# Nanobody substitutions against a DUF465 domain-containing protein

Target, a bacterial DUF465 domain-containing protein: MSETGHDLHSLFPGQGPALHALKLQDAHFRTLAEQHHDVTLEIQRIEDGLVAASDQRVEALKKQRLQLLDEVAALVAAHEAA

Starting nanobody, numbered sequentially from its first residue: QVQLVESGGGLVQPGGSLRLSCAASGSVSRFFRTGWYRQAPGEQRESVASMLGNWLPDYADSVKGRFTISRDNAKNTVALQMNSLKPEDTAVYYCHAEDESRSSPLDYWGQGTQVTVSS

Predicted complex (target, then binder):
């Protein structure tokens, strides 16, 4: 997923092999990655003016994106420790 | 061609429950955002509930705690469970879906199903 500065490969530089392995092996990772993509794309559509949303809604989406990123980071760290 | 078809509307007493269902027909891939809107006579259509992907719901304040949106990806349906119904919930309810196009999102609307809450 090639999003400006918010895709998982951009957010975890140098950790492509771990992300690839998790994508193949870990269903929970695949769920988190899809959810992160969904929220990232919705935020981008709102910021591009394609979808109307309140500032409150955008803030909630950005908080959700950060929570998903924290969960992904935990999986990446666990993968690399094993 | 994608068509959205609502079902489950009807007449119910205050405090009652209904479950609306919306099925997509035709050649469809994954819808990016789905939801329900409603319109009472003489009023503008308003968002009731939506779901981003198959996991993140958002609700109008007037229905929080009473309505629940859900999706069944295997059946390509979205449902709205409506509990503790009030006369002010009386409206035509429309299913809505958007694809994930970034530059020109296509959206789709059902024909609507009537919900009437009356003694």
């Amino acid at each position: 997923m090639s999003e400006t500065g918010h895709d998982l490969h951009s957010l975890f530089p140098g950790q492509g092999p771990a992300l690839h392995a998790l994508k193949l092996q870990d269903a929970h990772f695949r769920t988190l990655a899809e959810q992160h993509h969904d929220v990232t794309l919705e935020i981008q559509r709102i910021e591009d003016g394609l979808v109307a949303a309140s500032d409150q809604r955008v803030e909630a989406l950005k908080k959700q994106r950060l929570q998903l990123l924290d969960e992904v980071a935990a999986l990446v760290a666990a993968h690399e420790a094993a | 061609q994608v068509q959205l078809v609502e079902s489950g509307g009807g007449l119910v007493q205050p405090g009652g429950s209904l479950r609306l269902s919306c099925a997509a027909s035709g050649s469809v891939s994954r819808f990016f955002r789905t939801g329900w809107y409603r319109q009472a006579p003489g009023e503008q259509r308003e968002s009731v509930a939506s779901m981003l992907g198959n996991w993140l719901p958002d609700y109008a304040d007037s229905v929080k705690g009473r309505f629940t949106i859900s999706r069944d990806n295997a059946k390509n349906t979205v449902a709205l469970q409506m509990n503790s119904l009030k006369p002010e919930d009386t409206a035509v309810y429309y299913c809505h879906a958007e694809d994930e196009s970034r530059s020109s999102p296509l959206d789709y609307w059902g024909q609507g199903t009537q919900v009437t809450v009356s003694s």

Everything below, structures and binding effects alike, is computed; nothing was measured in a laboratory.

## Phenylalanine 32 to tyrosine, glycine 53 to arginine, proline 105 to glycine

These substitutions touched three loops at once. In the starting nanobody, Phe32 in CDR1 lay against target Asp38, Leu41, Glu42 and Arg45. Gly53 in CDR2 only grazed target Asp38, and Pro105 in CDR3 made slight contact with target Arg45.

The combination is predicted to be strongly damaging, so the starting nanobody remained the parent. The model found no binding pose it could trust, which leaves no new contacts to read. One possible factor is the bulk that arginine adds where glycine had no side chain, but the substitutions came together and none can be blamed alone.

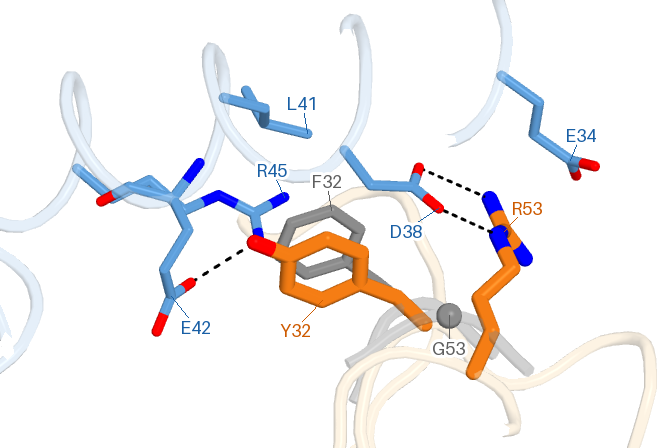
Phenylalanine 32 to tyrosine and glycine 53 to arginine, near target Glu34, Asp38, Leu41, Glu42 and Arg45, with old side chains in gray, new ones in orange and target residues in blue. Each close-up shows one of several predicted models, with close polar atoms joined by dashes; the discussion ignores those that don't recur across predictions.

## Aspartate 58 to glutamate, glutamate 100 to valine

Asp58 in CDR2 packed against target Arg57 and formed a salt bridge with it. Glu100 in CDR3 made only light contact with target His37 and Leu41. The first substitution keeps the negative charge on a longer side chain; the second swaps a charge for a small hydrophobic group.

This mutant underperforms the parent by a wide margin in silico, and the parent was kept. Again no reliable pose emerged. Since glutamate could still pair with an arginine, the result is not easily explained by charge at position 58, and the pair does not show which change mattered.

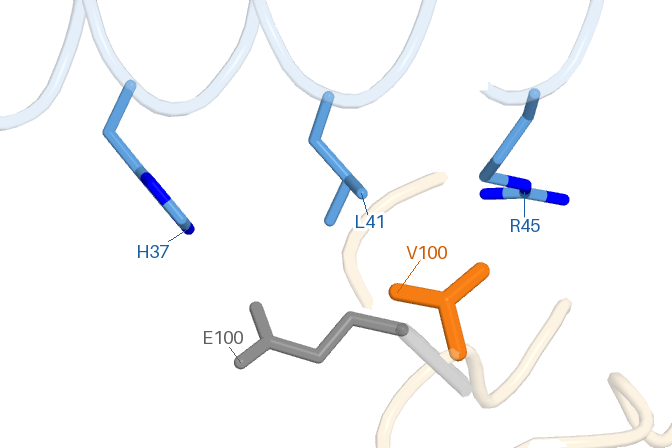
Glutamate 100 to valine, with the variant laid onto the earlier design's pose near target His37, Leu41 and Arg45.

## Tryptophan 55 to glutamine, leucine 56 to serine, glutamate 100 to glutamine

Trp55 in CDR2 packed against target Gln35, Val39, Gln64 and Leu68, and hydrogen-bonded to target Asp38. Its neighbor Leu56 lightly touched target Val39, Leu61 and Gln64. Glu100 was again the residue near target His37 and Leu41.

By the model, the mutant is far less likely to bind than the parent, which stayed in place. It gave no dependable pose. Two hydrophobic side chains became polar beside Val39, Leu61 and Leu68, which probably hurt, though the separate contributions remain unknown.

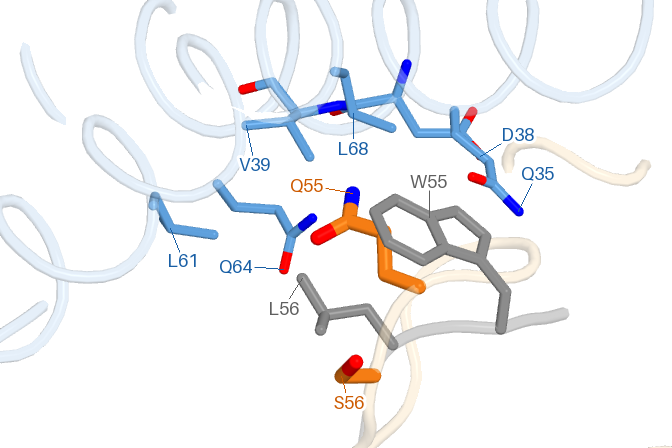
Tryptophan 55 to glutamine and leucine 56 to serine, laid onto the earlier design's pose near target Gln35, Asp38, Val39, Leu61, Gln64 and Leu68.

## Proline 105 to serine

Here Pro105 was changed alone. Its only contact was a slight one with target Arg45, at the margin of the CDR3 interface.

The substitution is predicted to be tolerated, with essentially no change, and the parent was retained. Ser105 held no lasting contact with the target. The likely reading is that so small a contact contributed little in the first place.

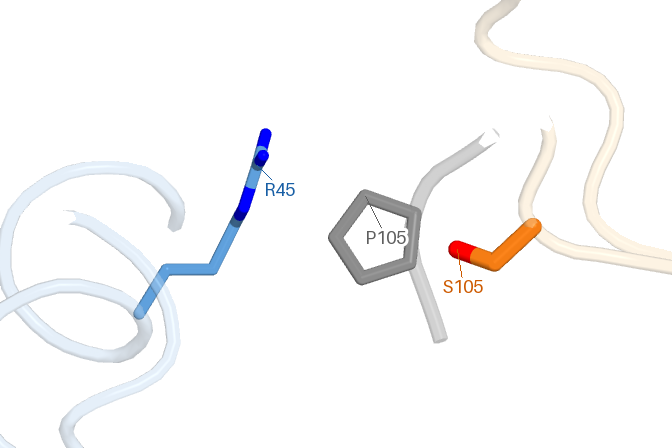
Proline 105 to serine, near target Arg45.

## Phenylalanine 32 to histidine, aspartate 58 to glutamate, glutamate 100 to valine

The changes at 58 and 100 returned, now joined by one at 32. In the parent, Phe32 packed against target Asp38, Leu41, Glu42 and Arg45, Asp58 paired with target Arg57, and Glu100 sat lightly by target His37 and Leu41.

This mutant outperforms the parent in silico and became the new parent. His32 kept the packing of Phe32 and added a hydrogen bond to target Glu42. Glu58 preserved the salt bridge with Arg57, while Val100 touched Leu41 and Arg45 lightly. Arg33 lost its salt bridge with Glu42.

Because the other two changes were damaging without histidine, His32 probably made the difference in that pairing: it is still aromatic, but can also meet an acid through a polar group. Histidine alone was not tested.

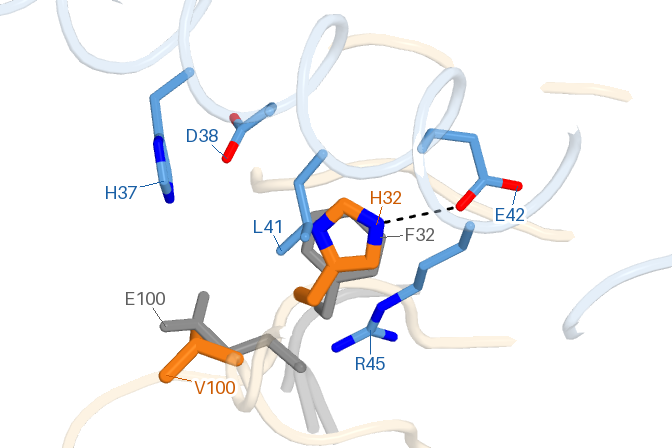
Phenylalanine 32 to histidine and glutamate 100 to valine, near target His37, Asp38, Leu41, Glu42 and Arg45.

## Arginine 102 to lysine

In the new parent, Arg102 in CDR3 hydrogen-bonded to target Ser2 and Gln44 and packed against Ser2, Leu41 and Gln44. Lysine keeps the positive charge but has a different polar end.

The model sees no meaningful difference, so the parent was unchanged. Lys102 exchanged the old hydrogen bonds for a salt bridge with target Glu3 and still packed against Leu41. These gains and losses may roughly cancel.

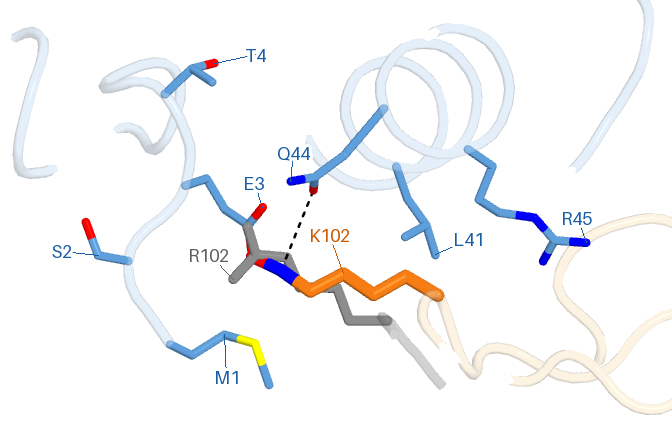
Arginine 102 to lysine, near target Met1, Ser2, Glu3, Thr4, Leu41, Gln44 and Arg45.

## Leucine 52 to proline

Leu52 in CDR2 packed against target Asp38, Val39 and Glu42. Proline is also nonpolar, but smaller and more rigid.

This single substitution is predicted to be severely damaging; the parent held its place. The model could not place the mutant with confidence. Proline's restriction of the backbone, together with the lost leucine side chain, is a plausible cause.

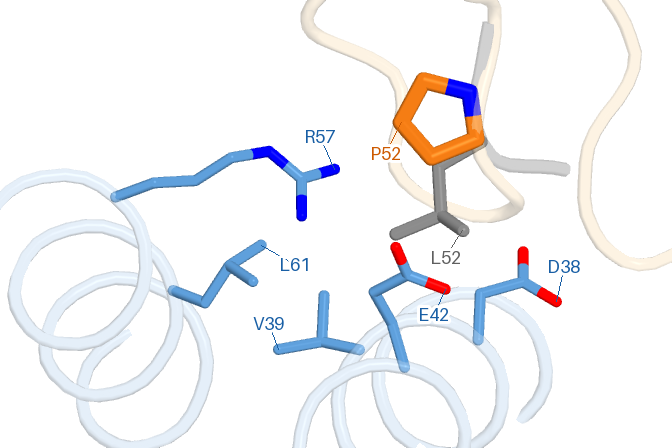
Leucine 52 to proline, laid onto the earlier design's pose near target Asp38, Val39, Glu42, Arg57 and Leu61.

## Arginine 102 to glycine

Arg102 still had its hydrogen bonds to target Ser2 and Gln44, plus packing against Ser2, Leu41 and Gln44. Glycine removes the entire side chain.

The mutant is predicted to be advantageous, and it replaced the parent. Gly102 made no lasting target contact. Elsewhere, Leu56 now packed against target Gln64, but His32 lost its packing on Arg45 and the backbone of Ser101 lost its hydrogen bond to that same residue. The contacts do not account for the gain; at most, they suggest that those of Arg102 were dispensable.

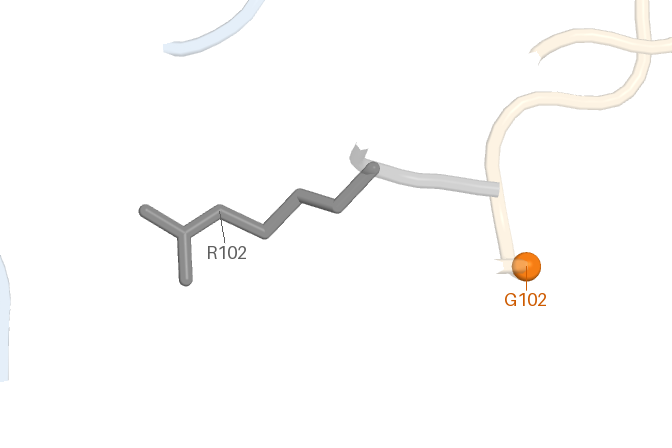
Arginine 102 to glycine, with the old binder laid onto the new pose and no target residue close enough to be drawn.

## Glycine 53 to valine

Gly53, in CDR2, had only a glancing contact with target Asp38. Valine adds a branched hydrophobic side chain there.

By the model, this mutant is much less likely to bind, and the parent carried on. Val53 did pack against Asp38, yet the binder's Arg30 lost both its packing and its salt bridge with target Glu34. A hydrophobic group against an acid is probably a poor trade for an arginine paired with one.

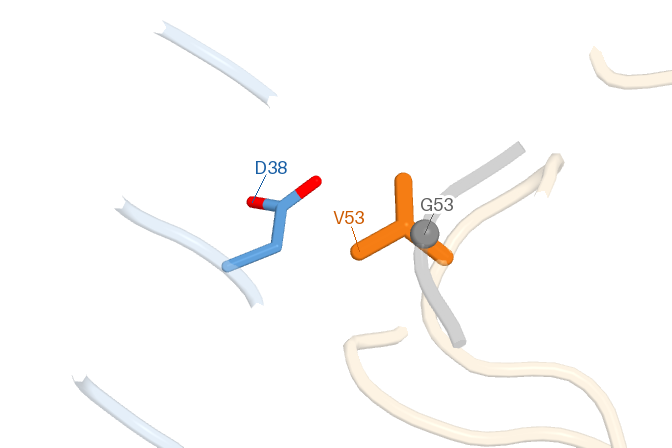
Glycine 53 to valine, near target Asp38.

## Leucine 52 to lysine

Leu52 remained packed against target Asp38, Val39 and Glu42. With two acids nearby, a positive charge might look attractive.

The substitution is nonetheless predicted to be highly damaging, and the parent was kept. No trustworthy pose resulted. Nearby acids evidently did not rescue the change in the model, perhaps because lysine is a poor replacement for leucine's hydrophobic contact with Val39.

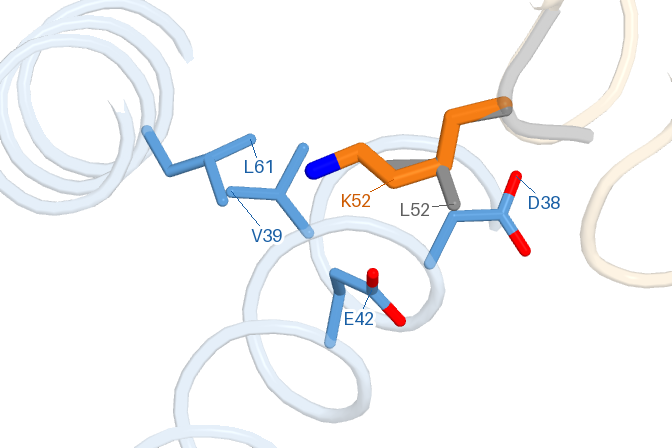
Leucine 52 to lysine, laid onto the earlier design's pose near target Asp38, Val39, Glu42 and Leu61.

## Leucine 52 to proline, glycine 53 to arginine

This mutant altered neighboring CDR2 positions: Leu52, packed on target Asp38, Val39 and Glu42, and Gly53, lightly touching Asp38.

It falls far behind the parent in silico, so nothing was carried forward. The pose was again unreliable. Proline at 52 had already been damaging alone in the previous parent, and a favorable charge from Arg53 near Asp38 did not compensate. Whether Arg53 did harm of its own cannot be told.

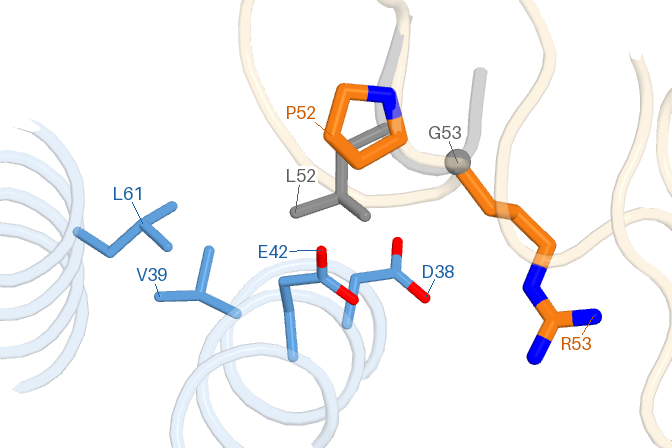
Leucine 52 to proline and glycine 53 to arginine, laid onto the earlier design's pose near target Asp38, Val39, Glu42 and Leu61.

## Proline 105 to serine

The same substitution was revisited in the current parent, where Pro105 still only brushed target Arg45.

It is once more predicted to be neutral, and the parent stood. Ser105 kept the faint contact with Arg45. Val100 gained packing on target Leu41 while Leu56 lost its packing on target Gln64, shifts that may offset each other.

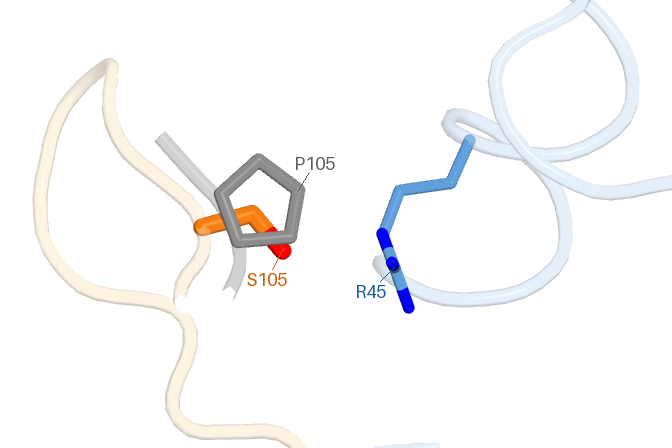
Proline 105 to serine, near target Arg45.

## Leucine 106 to threonine

Leu106, late in CDR3, had no lasting contact with the target, so this substitution tested a position outside the direct interface.

The model rates the mutant about level with the parent, which was retained. Thr106 made no steady contact either. Leu56 lost its packing on target Gln64, apparently at little cost.

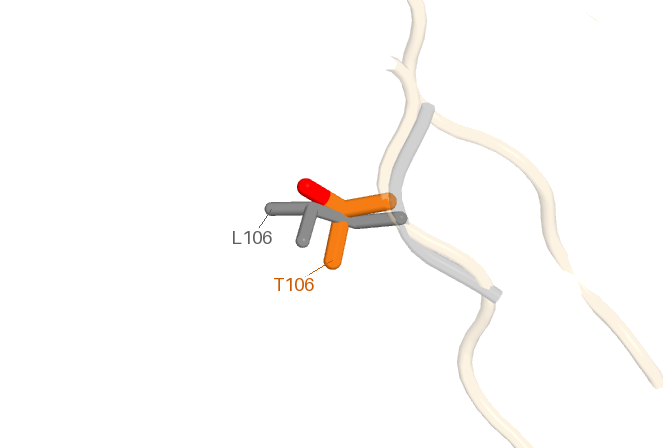
Leucine 106 to threonine, with no target residue close enough to be drawn.

## Proline 57 to lysine, aspartate 99 to leucine

Neither Pro57 in CDR2 nor Asp99 in CDR3 held a steady contact with the target. Together the substitutions add a positive charge and remove a negative one.

This mutant outperforms its parent in silico and took over as the new parent. Lys57 and Leu99 still made no lasting contact themselves. Val100, however, now packed against target Leu41 and Arg45, while Glu58 lost packing on Arg57. The better-seated valine may have helped, but the effect cannot be divided between the two changes.

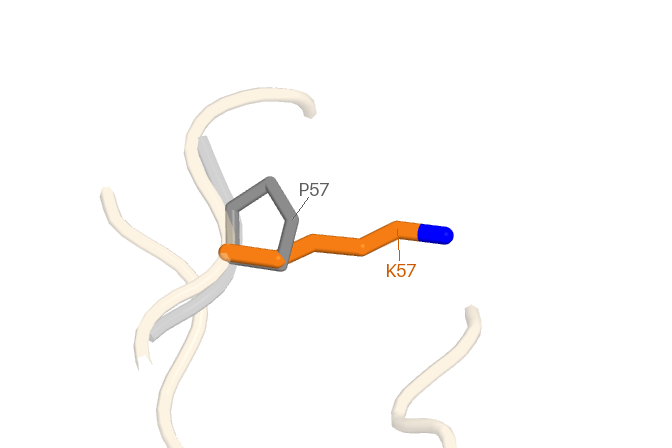
Proline 57 to lysine, with no target residue close enough to be drawn.

## Arginine 30 to tyrosine, arginine 33 to aspartate

Arg30 in CDR1 packed against target Glu34 and formed salt bridges with Glu34 and Asp38. Arg33 sat near target Arg57, a contact between like charges.

The double mutant is predicted to be far worse, leaving the parent in place. It had no credible pose. Losing the positive charge that paired with Glu34 and Asp38 is a likely contributor, though the role of Asp33 was not isolated.

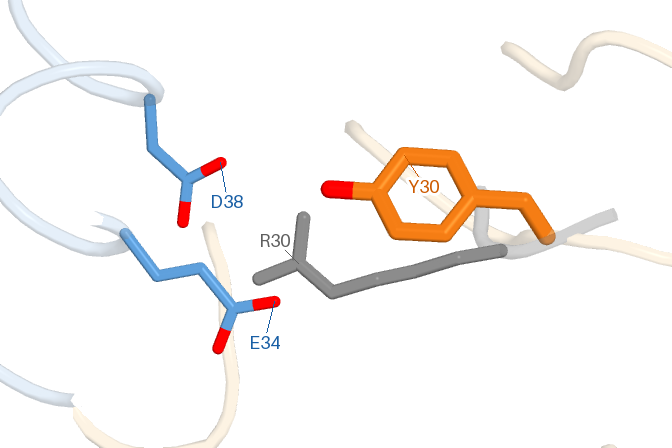
Arginine 30 to tyrosine, laid onto the earlier design's pose near target Glu34 and Asp38.

## Leucine 52 to aspartate, leucine 56 to proline

Leu52 packed on target Asp38, Val39 and Glu42, and Leu56 on target Gln64. The new residues were an acid and a rigid proline.

The model strongly disfavors this mutant, and the parent persisted. No pose could be relied on. Aspartate would bring a negative charge toward Asp38 and Glu42, a probable source of repulsion; any part played by Pro56 is unresolved.

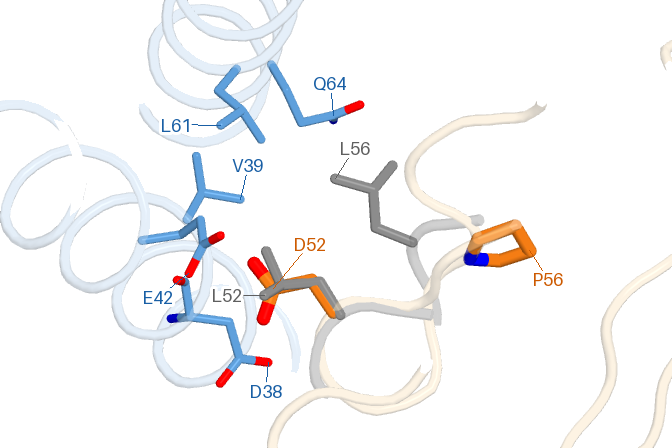
Leucine 52 to aspartate and leucine 56 to proline, laid onto the earlier design's pose near target Asp38, Val39, Glu42, Leu61 and Gln64.

## Tryptophan 55 to lysine

Trp55 packed against target Gln35, Val39, Gln64 and Leu68 and hydrogen-bonded to Asp38. This time it was replaced alone.

The substitution is predicted to be profoundly damaging, and the parent remained. The mutant yielded no convincing pose. Lysine could in principle meet Asp38, but it lacks the broad aromatic surface that covered Val39 and Leu68, which is the probable loss.

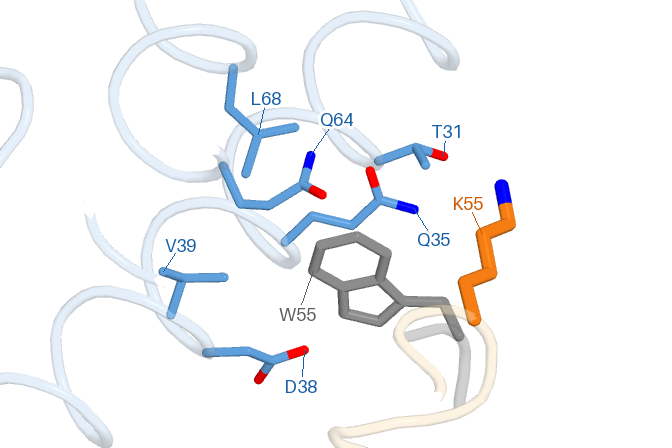
Tryptophan 55 to lysine, laid onto the earlier design's pose near target Thr31, Gln35, Asp38, Val39, Gln64 and Leu68.

## Leucine 52 to valine

This was the mildest change at Leu52, which packed on target Asp38, Val39 and Glu42: valine is hydrophobic too, only smaller.

Even so, the mutant underperforms the parent badly in silico, and the parent was not replaced. Val52 still packed on Asp38 and Glu42 but lost Val39. Leu56 moved its packing from Gln64 to Leu61, and Glu58 regained packing on Arg57. The shorter side chain probably fills the site less well.

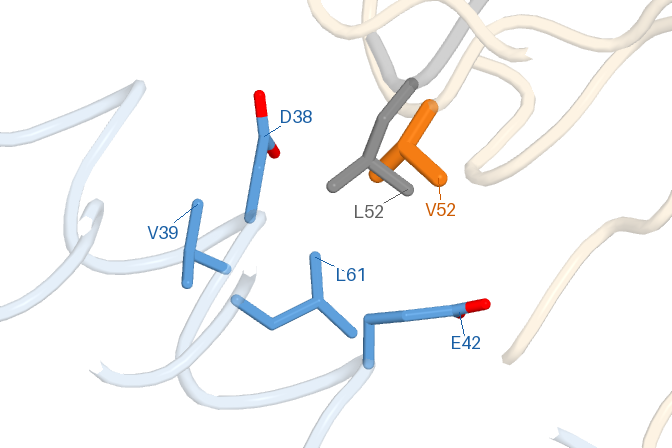
Leucine 52 to valine, near target Asp38, Val39, Glu42 and Leu61.

## The final design

The best design overall is the mutant that introduced Lys57 and Leu99, which also carries His32, Glu58, Val100 and Gly102. It strongly outperforms the starting nanobody in silico, with a confident predicted interface.

Final nanobody: QVQLVESGGGLVQPGGSLRLSCAASGSVSRFHRTGWYRQAPGEQRESVASMLGNWLKEYADSVKGRFTISRDNAKNTVALQMNSLKPEDTAVYYCHAELVSGSSPLDYWGQGTQVTVSS

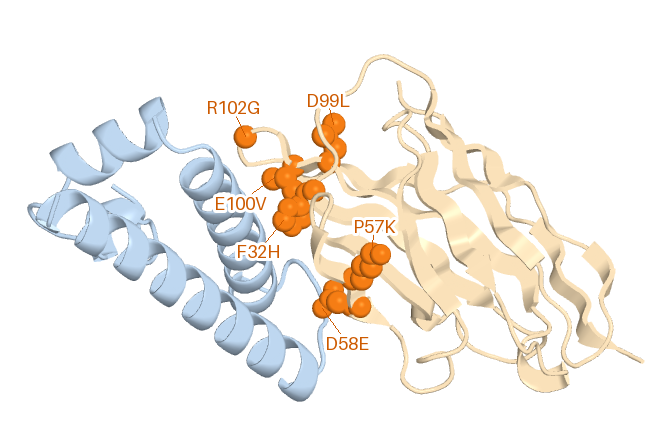
The whole final complex, with the target in pale blue, the binder in pale orange and the side chains that differ from the start as orange spheres.

## What this target wants from a binder

The predictions favor a hydrophobic CDR2 core set against the target's helices. Position 52 wants leucine: proline, lysine and valine each failed alone, and aspartate failed in company. Position 55 wants tryptophan's large aromatic surface near target Val39 and Leu68; lysine alone was damaging, as was a combination containing glutamine. Position 53 is best left as glycine, since valine was damaging alone and arginine appeared only in failed combinations.

Around that core, charges should complement the target. Arg30 faces Glu34 and Asp38, Glu58 pairs with Arg57, and Glu98, never varied, pairs with Arg45. The case for Arg30 is tentative because it was changed only alongside Arg33. At 32, histidine offers both packing and a hydrogen bond to Glu42, and its benefit was seen together with Glu58 and Val100.

The rest of CDR3 is more forgiving. Position 102 tolerated lysine and did better with glycine, while serine at 105 and threonine at 106 changed little. Small hydrophobic Val100 suits the space by Leu41 and Arg45 in the final design, though it was never tested alone. The main things to avoid are shortening or charging Leu52, replacing Trp55 with a flexible polar chain, and adding bulk at Gly53.